User: The target is the UPF0235 protein KBB96_19060 from Verrucomicrobiae, or possibly one domain of it.

Target sequence: MKLVVLAVPNASRSEISGWEDDPRAGRVLRVRIAAPPVEGKANAALRDFLAKSLGLSKAAVVLEKGDGSRVKTFRIPDGTALP

Starting antibody Fv: VH: QVQLQESGPGLVKPSETLSLTCTVSGGSIKADILLWGWIRQPPGKGLEWIGSIRYGGSPTYNPSLKSRVTISVDTSKNQFSLKMNSMTAADTAVYYCARLDGDFFFANSDRSILLFDYWGQGTLVTVSS VL: QSALTQPPSVSGAPGQRVAISCTGSSANSGGGDDIHWYQQLPRTAPKLLIYGNSDRASGVPDRFSGSQSGTSASLVITGLQPEDEADYFCQSSDSKTGYSVFGTGTKVTVL

Structure prediction before any mutation:
Amino acid sequence: MKLVVLAVPNASRSEISGWEDDPRAGRVLRVRIAAPPVEGKANAALRDFLAKSLGLSKAAVVLEKGDGSRVKTFRIPDGTALP
Amino acid sequence: QVQLQESGPGLVKPSETLSLTCTVSGGSIKADILLWGWIRQPPGKGLEWIGSIRYGGSPTYNPSLKSRVTISVDTSKNQFSLKMNSMTAADTAVYYCARLDGDFFFANSDRSILLFDYWGQGTLVTVSS
Amino acid sequence: QSALTQPPSVSGAPGQRVAISCTGSSANSGGGDDIHWYQQLPRTAPKLLIYGNSDRASGVPDRFSGSQSGTSASLVITGLQPEDEADYFCQSSDSKTGYSVFGTGTKVTVL
């Protein structure tokens, strides 16, 4: 299944802020990430935080689209409980 | 959700200064990686980017307008502003404010993905005697 | 500074296909910077239509598609509808200067 996330880097702490509508992707999960907005660091921190938050292994959370964008599409296992 | 609204005079005399304000609601102008921009469109013509500013950063201006344009941010009012000096009839246009998003994650890239995701409704400014 | 050139107008009957080109220098439209597209309905603000060369914005019908090759990008509308009559603008930004550039604009007329 796909999970579309709106990433907010440079946060004081990582947290899921809730769902909102985005002009690009529609319904997105807003996620604040305590990591600098350098591509490798923010993307890695976001994947790790999502895996922990959703009860998944890191390998089960795959960034498919939006490598350089705030709007990112992840593939996660079907049936994953979303917040 | 995020909304942008232009405000300012609809009529400006030749040689005078245009002053417009964009009020941001449903989001913060202090948002770390976003930019805030002004675009204009003369009646029946295309879109011209005027300039953009990041909160806490220096503005970037269209080189053709740079000498007479100033963009600034007022964080206490959640607003950003445009001033354009020495207005002429050629400056008659609809003026839009807009939010830009995209490029911060490409710090190590030669590629820009910067786009305009939210627009104000626009305000017509006429330059006439 | 580079310009993005579009045809001034294109037209088609309902159900037909129209294509809009967006051509510029390699700094603004080549293999580097993304091309985005905006639809401007009469007397309204522009609205994001296509981003990242080819991704449809939320709520945009799949009859709209974008592509990019070399120094040129294209917006294609298939199954043309009366409500598609609007002005269309491409846009890019230069990663080195931070400048944003809109295309010259194309009026789509539905016959």
């Amino acid at each position: 299944m796909k999970l579309v996330v709106l990433a907010v880097p440079n946060a004081s702490r990582s947290e899921i802020s809730g769902w909102e509508d985005d002009p690009r992707a529609g319904r997105v999960l807003r996620v604040r990430i305590a990591a600098p907005p350098v591509e490798g660091k923010a993307n890695a921190a976001l994947r790790d935080f999502l895996a922990k938050s959703l009860g998944l292994s890191k390998a089960a959370v795959v960034l498919e689209k939006g490598d350089g964008s705030r709007v990112k599409t992840f593939r996660i296992p079907d049936g994953t409980a979303l917040p | 959700q995020v909304q942008l609204q232009e405000s300012g005079p609809g009529l400006v005399k030749p040689s005078e200064t245009l002053s417009l304000t964009c009020t941001v609601s449903g989001g913060s102008i202090k948002a770390d990686i976003l930019l805030w921009g002004w675009i204009r469109q003369p009646p029946g013509k295309g879109l011209e980017w005027i300039g953009s500013i990041r909160y806490g950063g220096s503005p970037t201006y269209n080189p053709s307008l740079k000498s007479r344009v100033t963009i600034s941010v007022d964080t206490s009012k959640n607003q950003f502003s445009l001033k354009m000096n020495s207005m002429t009839a050629a400056d008659t246009a609809v003026y839009y404010c807009a939010r830009l998003d995209g490029d911060f994650f490409f710090a190590n890239s030669d590629r820009s993905i910067l786009l305009f995701d939210y627009w104000g409704q626009g305000t017509l400014v006429t330059v006439s005697s | 500074q580079s310009a993005l050139t579009q045809p001034p107008s294109v037209s088609g009957a309902p159900g037909q296909r129209v294509a809009i080109s967006c051509t510029g220098s390699s700094a603004n439209s080549g293999g580097g910077d993304d091309i985005h597209w905006y639809q401007q309905l009469p007397r309204t603000a522009p609205k994001l239509l296509i981003y990242g060369n080819s991704d449809r914005a939320s709520g945009v019908p799949d009859r709209f598609s974008g592509s990019q090759s070399g120094t040129s990008a294209s917006l294609v509308i298939t199954g043309l509808q009366p409500e598609d009559e609007a002005d269309y603008f491409c846009q890019s930004s230069d990663s080195k200067t931070g400048y944003s550039v809109f295309g010259t604009g194309t009026k789509v007329t539905v016959l």

Where is the site?

Model: Mostly on target loops: P9 and N10, P23 and R24, P37 to G40, and D67 to R70. Numbering is sequential along each chain, and binder residues are marked heavy or light. The structures and outcomes here are all predictions, with no binding measurements behind them.

User: Each trial edits the best design so far, the parent. How does predicted affinity change with heavy F104G and F105W?

Model: Predicted affinity falls. In the parent's CDR-H3, heavy F104 grazes target P37 and heavy F105 rests against target G68. The variant has no reliable pose, so the cause is unclear, and the parent stays.

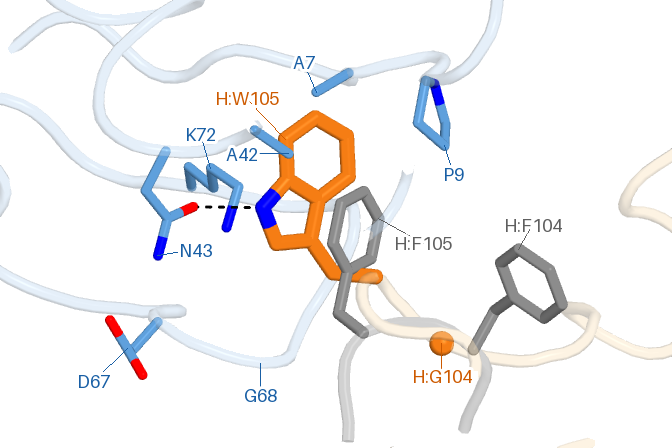
Heavy F104G and F105W near target P9 and G68, with old side chains gray, new ones orange and target residues blue. Dashes in these pictures mark polar contacts in a single prediction; the text counts only contacts that most of the models share.

User: Do heavy L115I and light S58D make a better binder?

Model: No, a far worse one is predicted. Heavy L115 lies against target R24, while light S58, in CDR-L2, makes backbone hydrogen bonds with target P23 and R24. Both edits disturb the same region, but without a dependable pose neither can be singled out.

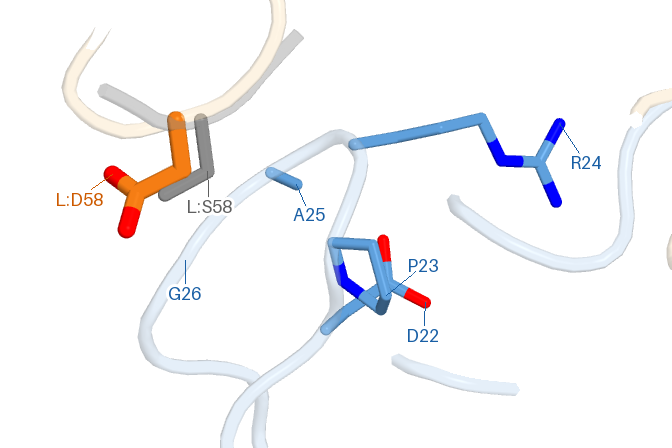
Light S58D beside target D22 to G26.

User: Will heavy F104Y, heavy F105N and light Y51W let it engage the target more strongly?

Model: Yes, far more strongly in the prediction, and this becomes the parent. Heavy Y104 now settles against target P37, while heavy N105 only skims target P37 and G68. In the framework, light W51 keeps the tyrosine's contact with target R24, adds a hydrogen bond to its backbone and reaches target V71.

Unedited heavy F106 gains target A7, P9 and A42, nonpolar partners that suit a phenyl ring. Heavy R99 no longer sits near the like charge of target R70, though heavy D32 loses its hydrogen bond to target N10. The smaller heavy N105 may let the loop reseat, but the edits share the credit.

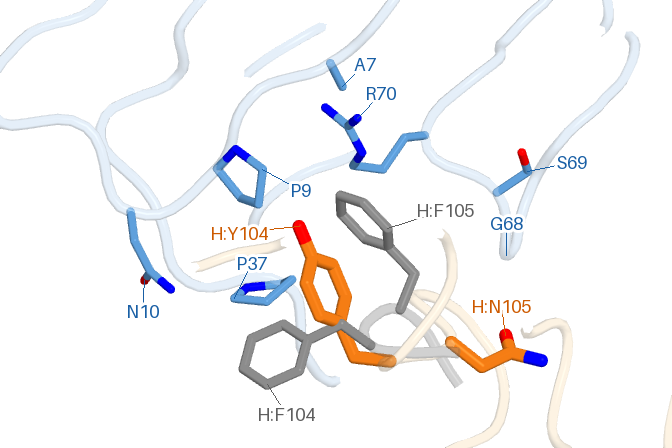
Heavy F104Y and F105N near target P9, P37 and G68.

User: What happens to binding with heavy I113V and light S58F?

Model: Predicted binding improves, and both edits carry forward. Light F58 keeps serine's backbone bonds and adds contact with target A25 and G26, small residues a ring can lie across. Heavy V113 still brushes target G68 but leaves S69, and light W51 loses its hydrogen bond. The added ring contact is a plausible source of the gain.

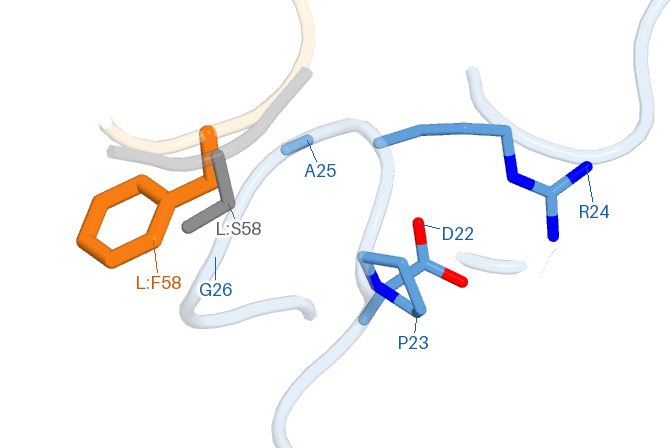
Light S58F beside target P23 to G26.

User: How does predicted affinity respond to heavy D101N, heavy D117H and light R56F?

Model: It falls sharply, with no trustworthy pose. Heavy D101 forms salt bridges with target R24 and R70, which neutral asparagine cannot. That loss may outweigh removing heavy D117's charge near target D22. Light R56 has only glancing contact with target R24.

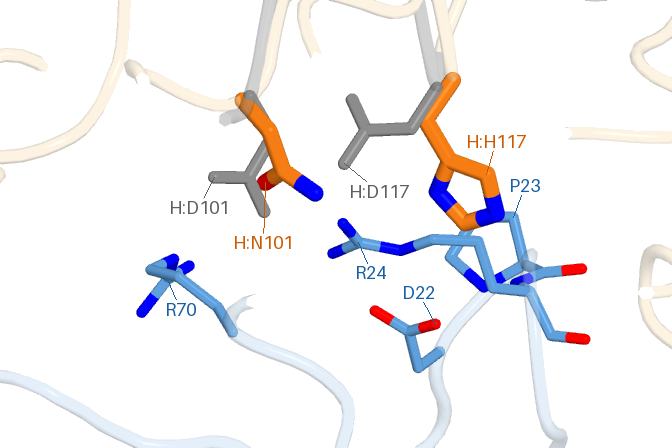
Heavy D101N and D117H, overlaid on the parent's pose, near target D22, R24 and R70.

User: Do heavy N105Y, heavy Y118W and light F58D improve the binder?

Model: No, it is predicted to be much worse. Heavy Y105 gains a backbone bond with target V38, but heavy F106 loses its own with target G68, suggesting a shifted loop. Heavy W118 still meets target P23, and light D58 keeps the phenylalanine's partners, so the contacts explain little.

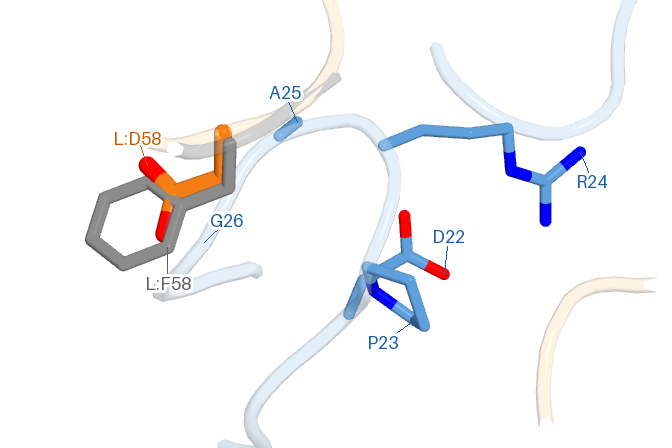
Light F58D beside target D22 to G26.

User: Will heavy N105L, F106Y and Y118F give stronger engagement?

Model: No, far weaker engagement is predicted. The parent's heavy F106 nestles among target A7, P9, P37, A42, N43, G68 to R70 and K72, with backbone bonds to target G40 and G68. Tyrosine instead lies by target E39, D67 and G68, perhaps because its hydroxyl fits that pocket poorly. Heavy L105 picks up target P9, and heavy F118 retains target P23.

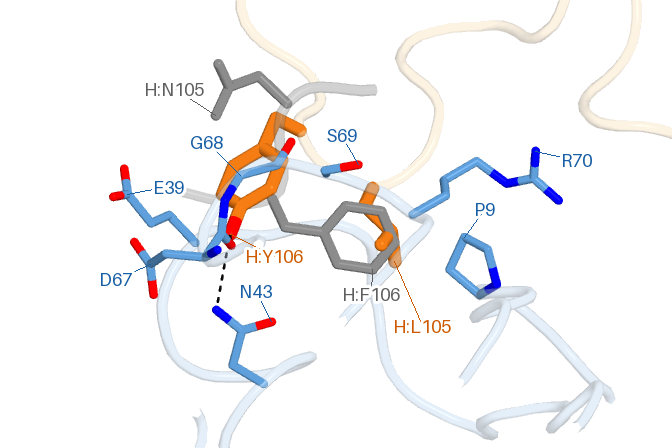
Heavy N105L and F106Y near target P9, E39 and G68.

User: What happens with heavy Y104T, F106Y and D117E?

Model: Predicted binding deteriorates badly, and no pose is convincing. Threonine removes the ring against target P9 and P37, the pocket residue again gains a hydroxyl, and glutamate keeps a negative charge that faces target D22 in the parent. Any of these could contribute.

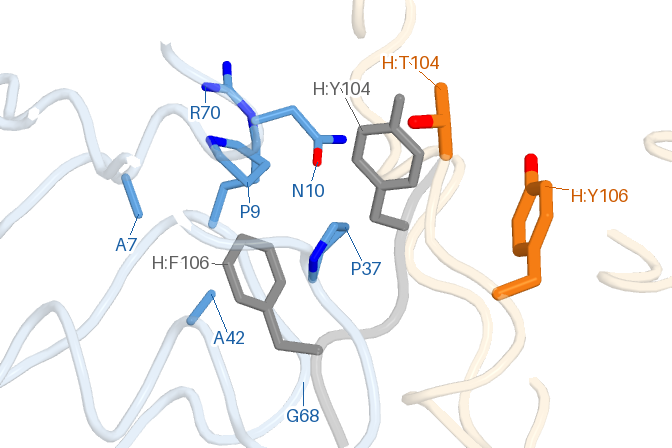
Heavy Y104T and F106Y, overlaid on the parent's pose, near target P9, P37 and A42.

User: Describe the change in predicted affinity from heavy Y104G, N105W and F106G.

Model: It drops steeply. Heavy W105 takes over much of the pocket and hydrogen bonds to target N43. However, heavy G106 trades the backbone bonds with target G40 and G68 for one with P37, heavy G104 hardly reaches the target, and heavy A107 leaves target D67. Filling the pocket is apparently not enough, and the glycines may also loosen the loop.

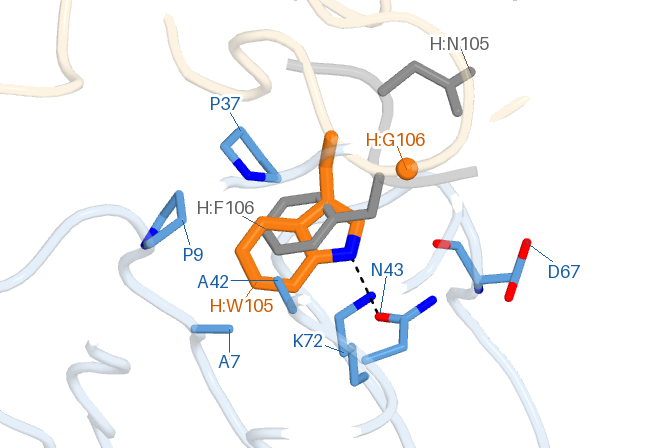
Heavy N105W and F106G near target A7, P9 and N43.

User: Is the binder better with heavy V113I and L115W?

Model: No, the prediction is far worse, with no settled pose. Heavy V113 just brushes target G68, as heavy L115 does target R24. Isoleucine is tolerated in earlier parents, so the bulky tryptophan is the likelier problem.

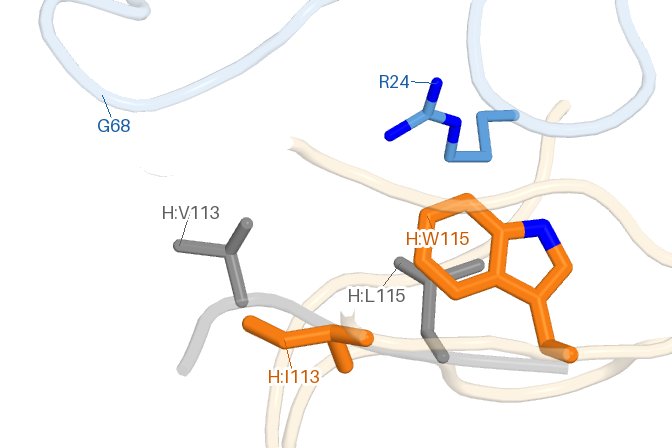
Heavy V113I and L115W near target R24 and G68.

User: Will heavy Y104E, V113A and D117S strengthen engagement?

Model: No, it is predicted to weaken greatly. Heavy E104 only skims the target prolines, which suit a ring better than a charge. Heavy A113 loses steady contact, while heavy S117 keeps target P23. Heavy D32 gains a salt bridge with target R32, but heavy D101 loses its bridge to target R70 and nears the like charge of D22. Heavy F106 also loses its bond to target G40.

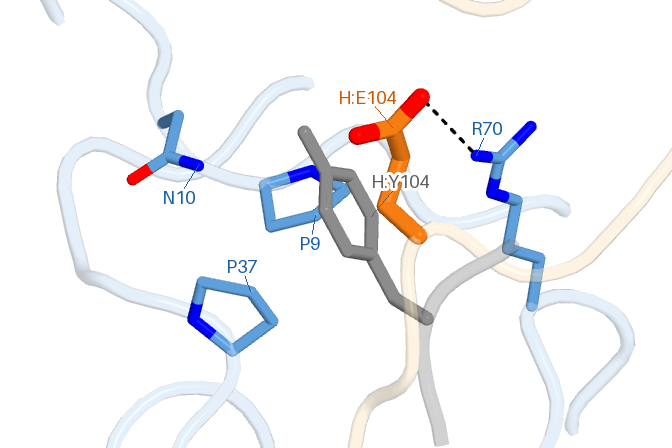
Heavy Y104E near target P9, P37 and R70.

User: What becomes of binding with heavy F106Y, light A57D and light F58Q?

Model: It deteriorates greatly in the prediction, leaving the pose uncertain. The edits alter the pocket residue, put a charge where light A57 grazes target P23 and R24, and remove the ring over target A25 and G26. Their effects cannot be separated.

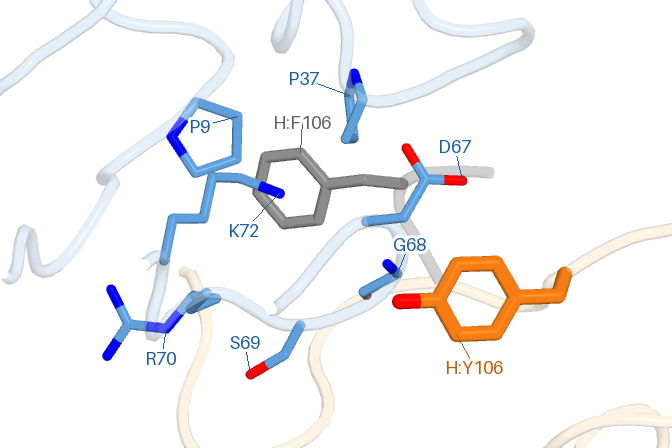
Heavy F106Y, overlaid on the parent's pose, near target P9, P37 and G68.

User: How does predicted affinity change with heavy N105F, light W51E and light F58S?

Model: It falls a long way, without a reliable pose. Heavy F105 and light S58 restore starting residues. Glutamate might seem a good partner for target R24, but it gives up light W51's broad contact with target R24 and V71.

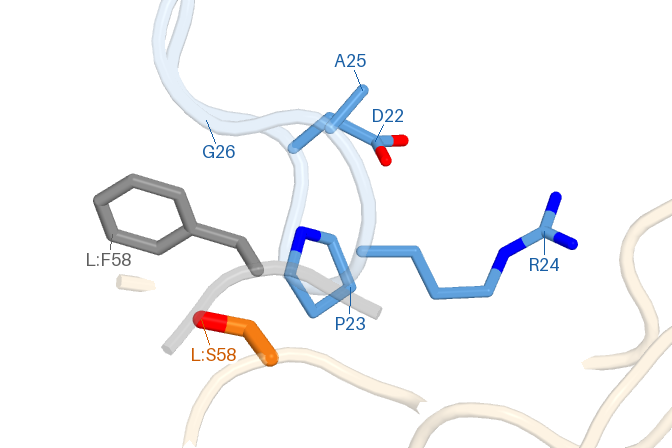
Light F58S beside target P23 to G26.

User: Do heavy L34F and L115T make a better binder?

Model: No, a much worse one is expected, and its pose is unresolved. Heavy L34, in CDR-H1, scarcely touches target R70, and heavy L115 is similarly marginal at target R24. Such faint contacts do not explain the loss, though these leucines may support the binder's loops.

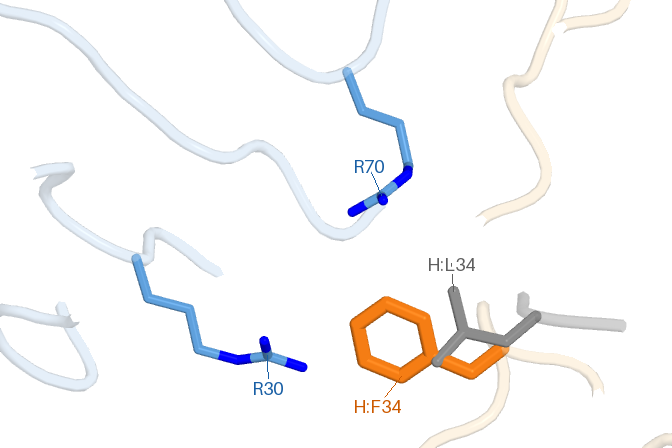
Heavy L34F near target R30 and R70.

User: Will heavy D101W, heavy V113L and light W51D let it engage more strongly?

Model: No, far less strongly by prediction, with no credible pose. Acid and tryptophan swap places around target R24, removing heavy D101's salt bridges and light W51's ring, while heavy L113 adds bulk near target G68. The placement of charge and ring seems to matter.

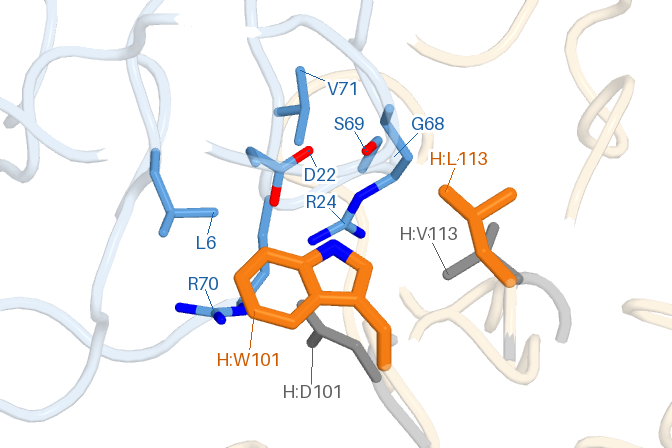
Heavy D101W and V113L, overlaid on the parent's pose, near target R24, G68 and R70.

User: What happens with heavy A107G and Y118R?

Model: Predicted binding deteriorates severely. Heavy G107 exchanges alanine's snug contact with target D67 for a backbone bond, and heavy R118 still meets target P23. Heavy F106 loses its bond to target G68, heavy I33 leaves target V8, and heavy R99 approaches the like charge of target R70. These shifts suggest a poorer fit overall.

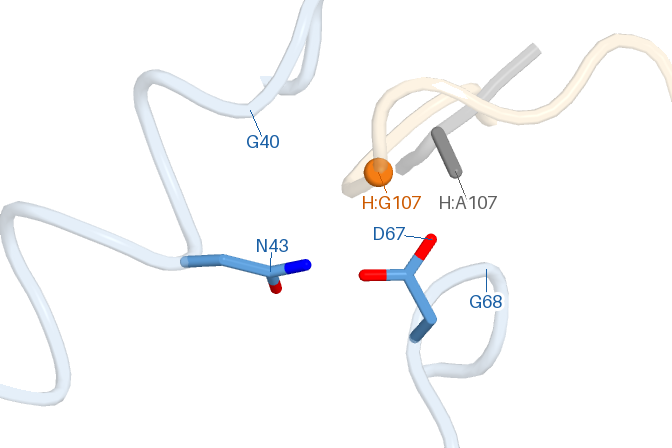
Heavy A107G near target D67 and G68.

User: Which design is best overall?

Model: The one from the fourth trial, carrying heavy F104Y, F105N and I113V with light Y51W and S58F. It is predicted to bind far better than the start, and its modelled interface is confident.

Its sequence: VH: QVQLQESGPGLVKPSETLSLTCTVSGGSIKADILLWGWIRQPPGKGLEWIGSIRYGGSPTYNPSLKSRVTISVDTSKNQFSLKMNSMTAADTAVYYCARLDGDYNFANSDRSVLLFDYWGQGTLVTVSS VL: QSALTQPPSVSGAPGQRVAISCTGSSANSGGGDDIHWYQQLPRTAPKLLIWGNSDRAFGVPDRFSGSQSGTSASLVITGLQPEDEADYFCQSSDSKTGYSVFGTGTKVTVL

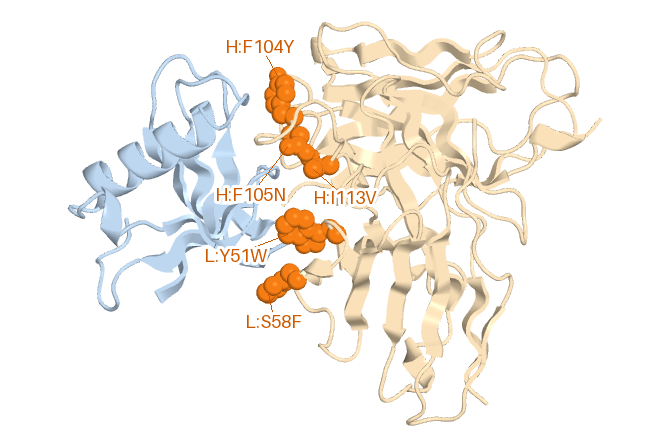
The final complex, with the target pale blue, the binder pale orange and the changed side chains as orange spheres.

User: What does this target want from a binder?

Model: The predictions favor phenylalanine at heavy 106, in the pocket by target A7, P9 and A42, with its backbone bonded to target G40 and G68. They favor aspartate at heavy 101 between target R24 and R70, and aromatic rings at heavy 104 against target P9 and P37, light 51 against target R24 and V71, and light 58 over target A25 and G26. Heavy I33, A107 and Y118 add contact, and light D55 pairs with target K65.

Since edits always come in groups, the cautions are inferences. The predictions argue against tyrosine or glycine at heavy 106, large hydrophobic residues at heavy 105, acids replacing the contact rings, and losing the charge at heavy 101 or the leucine at heavy 115.